Stepwise mutation of a minibinder against a YgjP-like protein

The target is a bacterial YgjP-like metallopeptidase domain-containing protein.

Target sequence: MTIVIYSPGYPKVEISSNTHINLYVKPESNAAQRQQVIISWYRQQLKQQIPPLIAKWEPNMGVKVEDWGVKLMRTKWGTCNIQAKRIWLNLELAKKDPQCLEYIVVHEMVHLLERNHGDRFVSLMNKFLPHWKSSQADLNRSPLGS

Starting binder sequence: GAEEEKKAFKNFLKIAYKILKDLKKARKELKKKGEDVDLYNFLLYKWIFLDELIDKQKQIYWAKQGDPAAKEFQ

Predicted starting complex, target first:
Amino acid sequence: MTIVIYSPGYPKVEISSNTHINLYVKPESNAAQRQQVIISWYRQQLKQQIPPLIAKWEPNMGVKVEDWGVKLMRTKWGTCNIQAKRIWLNLELAKKDPQCLEYIVVHEMVHLLERNHGDRFVSLMNKFLPHWKSSQADLNRSPLGS
Amino acid sequence: GAEEEKKAFKNFLKIAYKILKDLKKARKELKKKGEDVDLYNFLLYKWIFLDELIDKQKQIYWAKQGDPAAKEFQ
């Protein structure tokens, strides 16, 4: 939920509660401009969090992530192009608890070790992120677009 | 060819990220000095436009290289 606060000062976005953000913008702003600021803010939250997570997990797993991207995805929280070593993360993750982002990052990076979601994949997830099932359950209860 | 396209894409990213950094730095200096809110807003919207353009160009380039996720929602 976004609360728009018109102000002559410098524009800003701040968290006001678990469910609300405050957007400070000039009165002359139009709806498209306000939306751009909000989306940009969410994108920047992810772009700040993703590189440290990748750097944390690369040595732990013995893998290298060559590229990553953020975009809105309709049906998936993330994907991995194993051959390119590229992971994609859903912009909607910016609205979830940080542990959900870490879960998806680890999940997609594990694909660099195991392509399929079989027993070996689950074993690797249990090794790296023992409580991963709680994050998976949280994401399943919040369908994409919620 | 394909190698030349890759070099051009990487060069685009290098230049674009530098411009992003410079725009953000300029905004921060204006705010730190308490100066020129209108210029700050102009630089902010330019920064937002370029940041979105970078992400769009990455999606376009990687889709051309055969990455299905770059092309479509999954």
């Amino acid at each position: 939920m976004t609360i728009v606060i018109y102000s002559p000062g410098y524009p800003k976005v701040e968290i006001s509660s678990n469910t609300h953000i405050n957007l400070y913008v000039k009165p002359e702003s139009n709806a498209a401009q306000r939306q751009q600021v909000i989306i940009s803010w969410y994108r920047q939250q992810l772009k700040q969090q993703i590189p440290p997570l990748i750097a944390k997990w690369e040595p732990n797993m013995g893998v290298k992530v060559e590229d990553w991207g953020v975009k809105l995805m309709r049906t998936k929280w993330g994907t991995c192009n194993i051959q390119a070593k590229r992971i994609w993360l859903n912009l909607e993750l910016a609205k979830k608890d940080p542990q959900c982002l870490e879960y998806i990052v680890v999940h997609e990076m594990v694909h660099l070790l195991e392509r399929n979601h079989g027993d070996r994949f689950v074993s690797l997830m249990n090794k790296f992120l023992p409580h991963w099932k709680s994050s998976q359950a949280d994401l399943n209860r919040s369908p994409l677009g919620s | 060819g394909a190698e030349e396209e890759k070099k051009a894409f990487k060069n685009f990213l290098k230049i674009a990220y530098k411009i992003l950094k410079d725009l953000k730095k300029a905004r921060k200096e204006l705010k730190k000095k308490g100066e020129d809110v209108d210029l700050y807003n102009f630089l902010l919207y330019k920064w937002i436009f370029l940041d979105e353009l970078i992400d769009k160009q990455k999606q376009i380039y990687w889709a051309k290289q055969g990455d299905p996720a770059a092309k479509e929602f999954q």

All structures and binding outcomes come from computed models of the complex, and none is measured.

Step 1 introduces D51F and E72R into the starting binder, the initial reference. D51, in helix 2, hydrogen-bonds to target Q44 and forms a salt bridge with target K47, while loop residue E72 grazes target K71. This variant's predicted binding is far weaker than the reference's, and no reliable complex emerges. Phenylalanine cannot replace the aspartate's polar bonds, although E72R may share the blame.

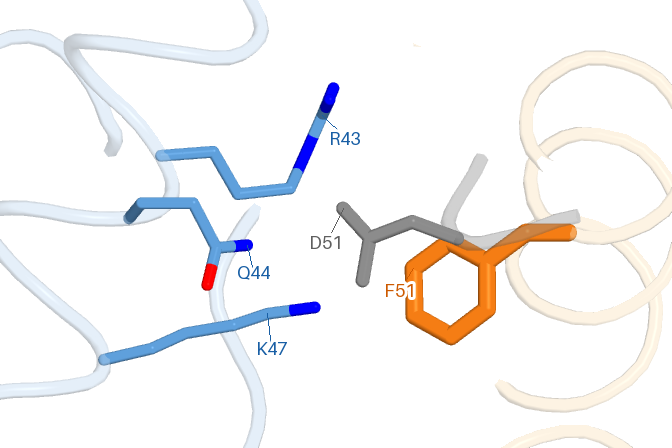
D51F beside target R43, Q44 and K47, with the old side chain gray, the new one orange and target residues blue. Only one of the repeated predictions is pictured each time, with dashes for its possible hydrogen bonds; the text follows the consensus of the predictions, so the two can differ.

Step 2 combines Y40M, W62M and F73W. Y40 rests against target Y10 and P11, W62 against target D67, W68, R86 and W88, and F73 against target L72, M73 and R74. The variant is expected to bind much less tightly than the reference. Its placement is uncertain, perhaps because flexible methionines substitute poorly for broad rings, or because tryptophan crowds the loop.

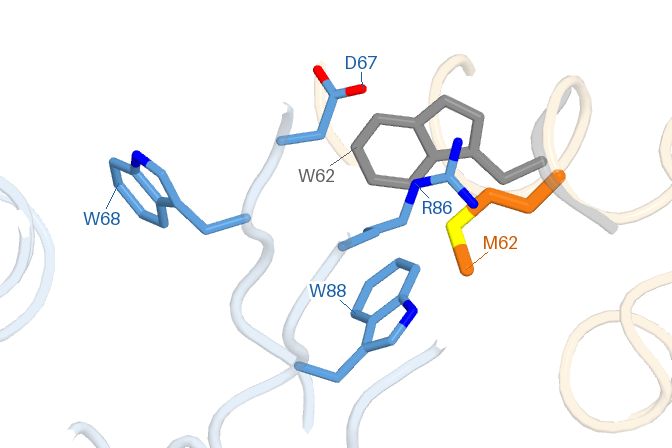
W62M with target D67, W68, R86 and W88.

Step 3 pairs K31Q with Y40V. K31, in helix 1, leans on target Y10, which binder Y40 covers along with target P11. For predicted binding, the pair is strongly detrimental, and the model settles on no clear arrangement. Loss of the Y40 ring, shared with step 2, is a plausible cause but is never tested alone.

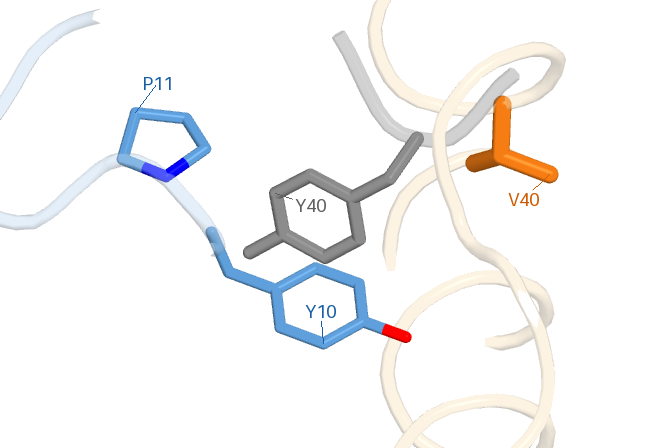
Y40V with target Y10 and P11.

Step 4 makes L30A in helix 1, where the L30 backbone hydrogen-bonds to target Y10. Modelled binding is far weaker than that of the reference, with no dependable pose. Alanine keeps the same backbone, so this contact does not explain the loss; the leucine may support the binder's fold.

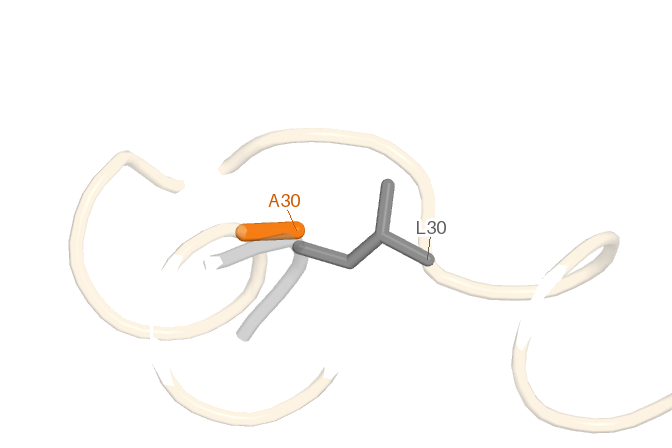
L30A, with no target residue near enough to draw.

Step 5 introduces Y45F and W47F in helix 2. Y45 lies against target Q33 and V37, and W47 against target Q44. The variant is predicted to bind more tightly and becomes the reference. Both phenylalanines keep these contacts, and binder D67 now touches target N81. Smaller, nonpolar rings apparently suffice along this target helix, although neither mutation can be credited individually.

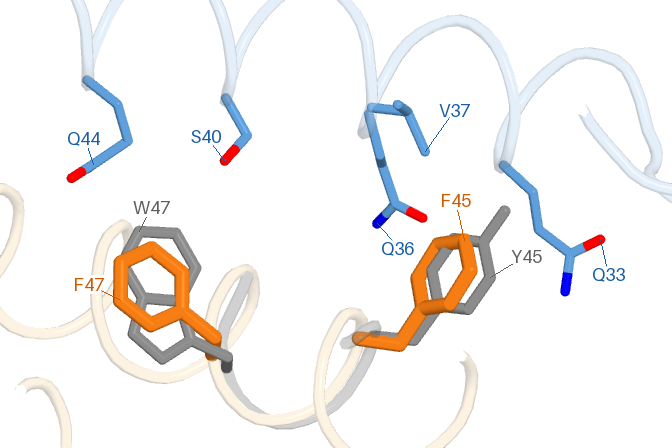
Y45F and W47F with target Q33, V37 and Q44.

Step 6 tests D38W and D55Q in helix 2. D38 forms a salt bridge with target K26, and D55 with target R43 and K47. In terms of computed binding, the pair is highly detrimental. No trustworthy complex results, probably because neutral side chains leave these positive charges without partners.

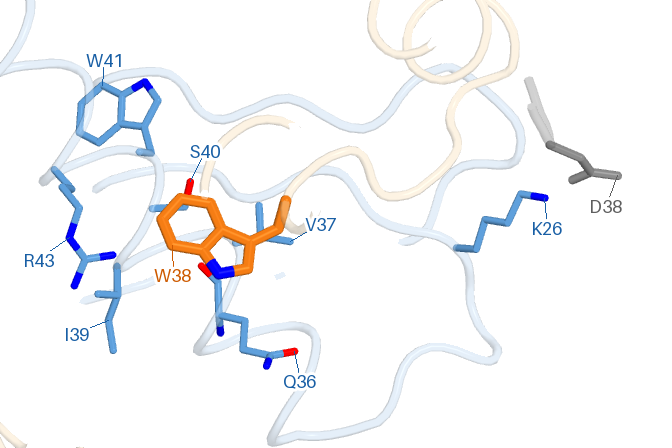
D38W with target K26, Q36, V37, I39, S40, W41 and R43.

Step 7 makes K71E in the binder's C-terminal loop, where the lysine shares a backbone hydrogen bond with target K71. The resulting binding is computed to be far weaker than the reference's. E71 only brushes target K71, and the binder shifts: F42 and F45 reach target Y10, while L30, K31 and E35 lose it. That rearrangement may underlie the decline.

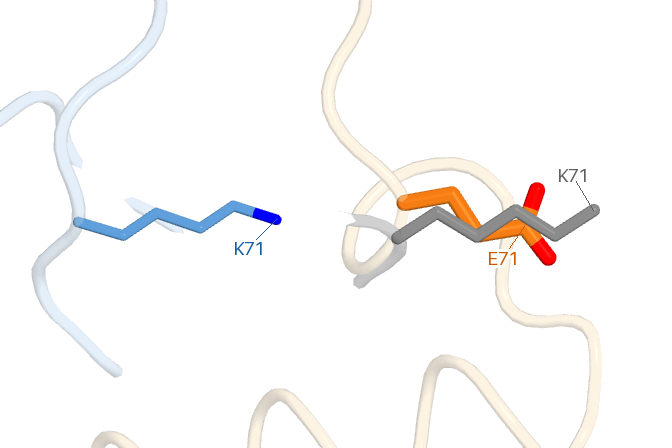
Binder mutation K71E with target K71.

Step 8 combines the loop mutations E35S, D67E and K71L. Binder E35 and K71 make backbone hydrogen bonds with target Y10 and K71, respectively; binder D67 touches target N81, pairs with target R86 and hydrogen-bonds to target W88. The variant is expected to bind about as tightly as the reference, which is retained. S35 keeps the backbone bond, and E67 holds target R86 and W88. Binder A69, A70 and L71 lose their contacts, possibly offset by binder K58 meeting target W88.

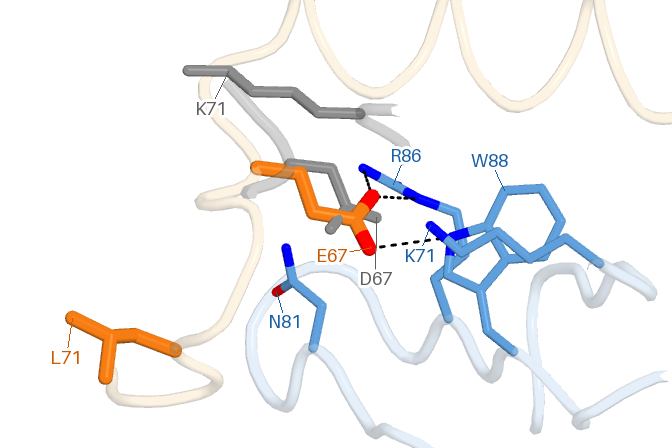
D67E and K71L with target K71, N81, R86 and W88.

Step 9 makes E52R in helix 2, where the glutamate skims target R43. For predicted binding, the mutation is detrimental. R52 has equally marginal contact, but placing one positive charge near another may be unfavorable.

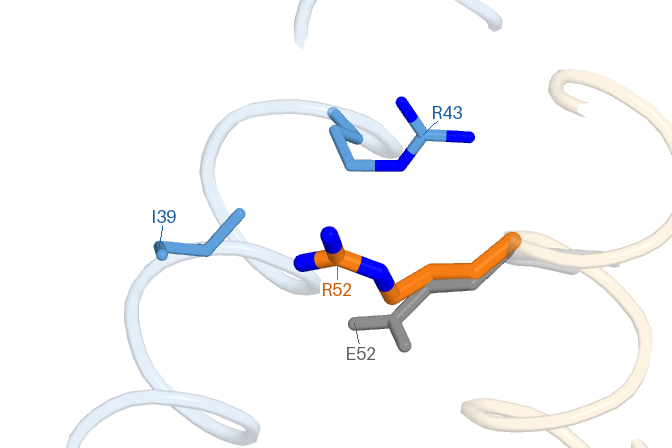
E52R with target I39 and R43.

Step 10 pairs K10L with F47T. K10, in helix 1, has no persistent target contact, whereas F47 rests on target Q44. This variant's modelled binding is weaker than the reference's. T47 loses that contact, and the binder shifts, releasing target Y10 from L30, K31 and E35. Threonine may be too short here, though an effect of K10L cannot be excluded.

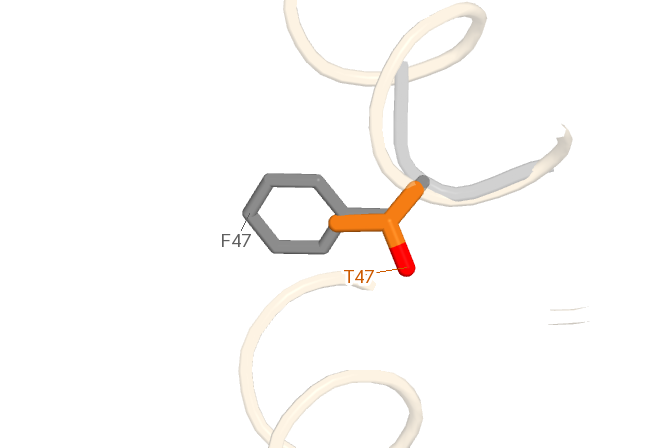
F47T, with no target residue near enough to draw.

Step 11 introduces V37Q and D67Q. V37, in helix 2, sits against target G9 and Y10, and binder D67 engages target N81, R86 and W88. The variant is predicted to bind much less tightly, and its position is unresolved. Replacing a compact hydrophobic group and removing the charge facing target R86 could each contribute.

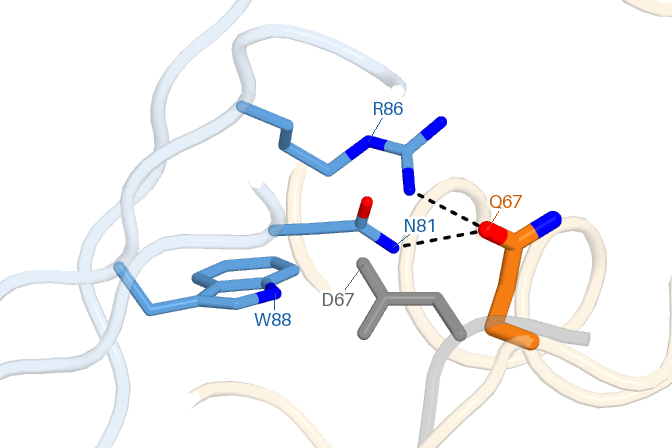
D67Q with target N81, R86 and W88.

Step 12 makes K31E, reversing the charge of a helix 1 residue lying against target Y10. As far as computed binding goes, the mutation is beneficial, and the variant becomes the reference. E31 touches the same tyrosine, so the contacts do not explain the gain. Glutamate might steady a helical stretch rich in positive residues.

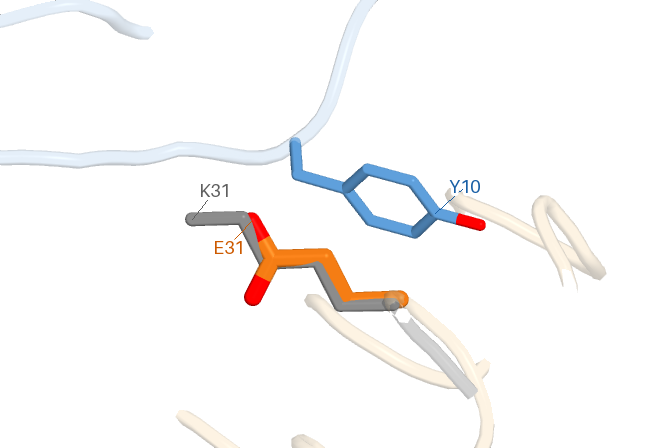
K31E with target Y10.

Step 13 combines E52R, Q59H and K71E. Q59, in helix 2, contacts target K71 and W88, while binder E52 and K71 lightly touch target R43 and K71, respectively. Predicted binding is stronger, making this variant the reference. H59 keeps both contacts and adds a hydrogen bond to target K71. E71 lies against target M73 and R74, engaging the latter through a salt bridge and a hydrogen bond to its backbone, and binder K58 pairs with target D67. These gains may outweigh repulsion between binder R52 and target R43. E52R and K71E were each unfavorable alone, so their effects may depend on each other, on H59 or on the inherited E31.

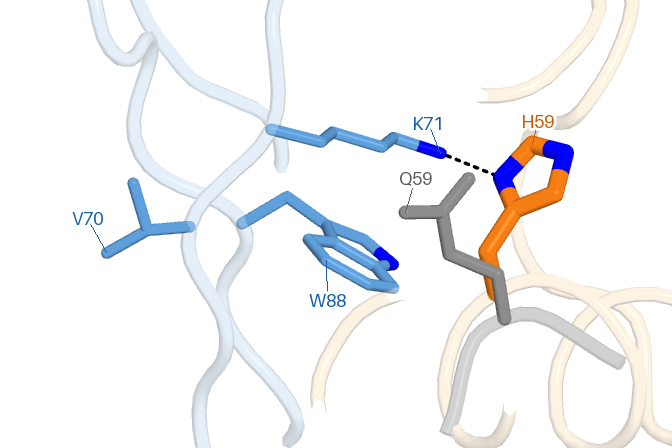
Q59H with target V70, K71 and W88.

Step 14 tests E35I and Q65N. E35, between the helices, and Q65, late in helix 2, make backbone hydrogen bonds with target Y10 and R86, respectively. The variant is expected to bind far less tightly than the reference. I35 retains its bond, but N65 disengages, and binder D55 and H59 lose packing against target V70 and K71. The shorter amide may loosen this region, or isoleucine may suit the loop poorly.

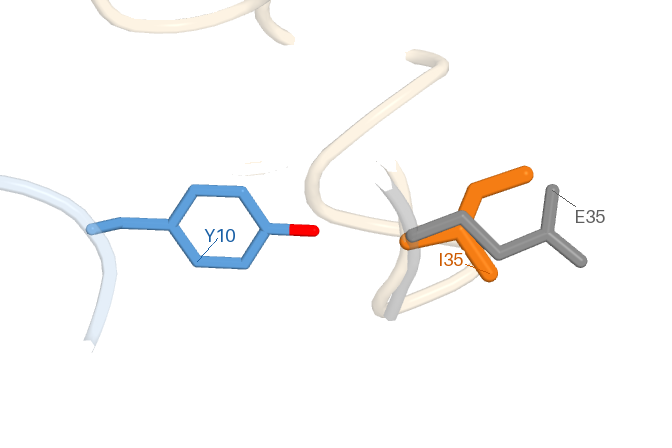
E35I with target Y10.

Step 15 pairs I48L with D55F in helix 2. I48 nestles against target Q36, V37 and S40; D55 bridges target R43 and K47 and touches target V70. For modelled binding, the pair is severely detrimental, leaving no credible pose. As in step 6, losing the D55 charge is a likely factor, but it is not isolated.

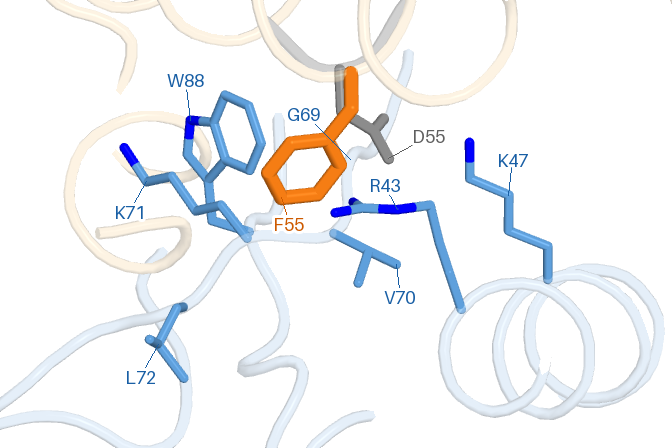
D55F with target R43, K47 and V70.

Step 16 introduces F47Y, E71D and F73D. F47 contacts target Q44, E71 holds target M73 and R74, and F73 now rests on target K71. This variant's predicted binding is far weaker than the reference's. Y47 adds a hydrogen bond to target Q44, but D71 loses contact, D73 merely grazes target K76, and binder K58 parts from target D67. Aspartate may be too short at binder position 71 and too polar at 73.

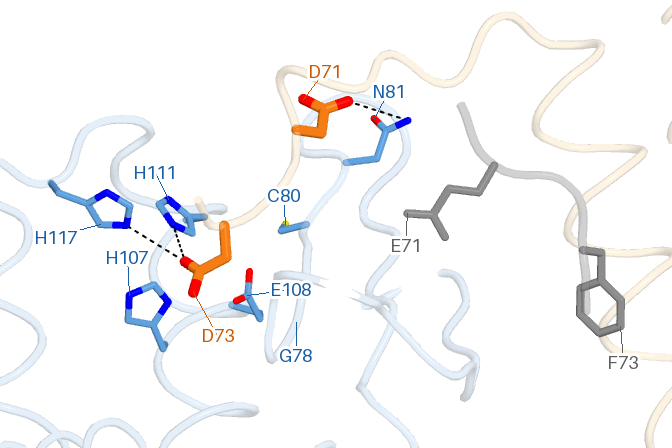
F73D and E71D with target G78, C80, N81, H107, E108, H111 and H117.

The best design is that of step 13, which carries K31E, Y45F, W47F, E52R, Q59H and K71E. Its interface is confidently modelled, and its predicted binding is far stronger than that of the starting binder.

Final binder sequence: GAEEEKKAFKNFLKIAYKILKDLKKARKELEKKGEDVDLYNFLLFKFIFLDRLIDKQKHIYWAKQGDPAAEEFQ

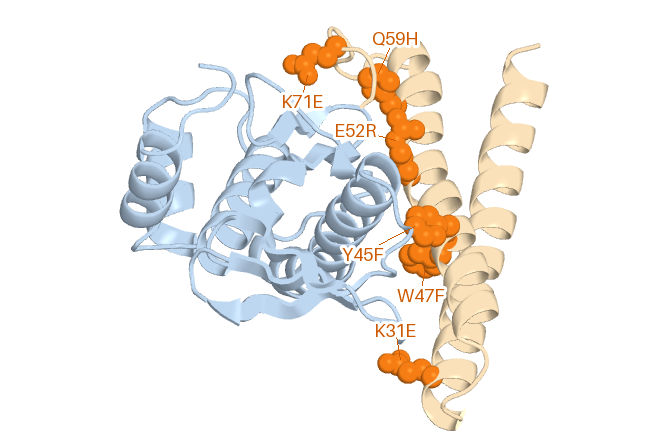
The final complex, with the target pale blue, the binder pale orange and side chains that differ from the start as orange spheres.

Overall, the predictions favor a binder that surrounds target Y10 with L30, E31, V37 and Y40, and lays hydrophobic F45, F47 and I48 along the target helix spanning Q33 to Q44. They favor acidic side chains at binder positions 38, 51, 55 and 67, facing target K26, R43, K47 and R86, and aromatic W62 beside target W88. Binder H59 and E71, which reach target K71 and R74, are supported only in combination with R52 and E31. Changes to avoid include trimming L30, neutralizing those acids, removing the rings at binder positions 40, 47, 62 and 73, shortening Q65 or E71, and introducing E52R or K71E alone. Most of these preferences come from combined mutations and remain tentative for any single position.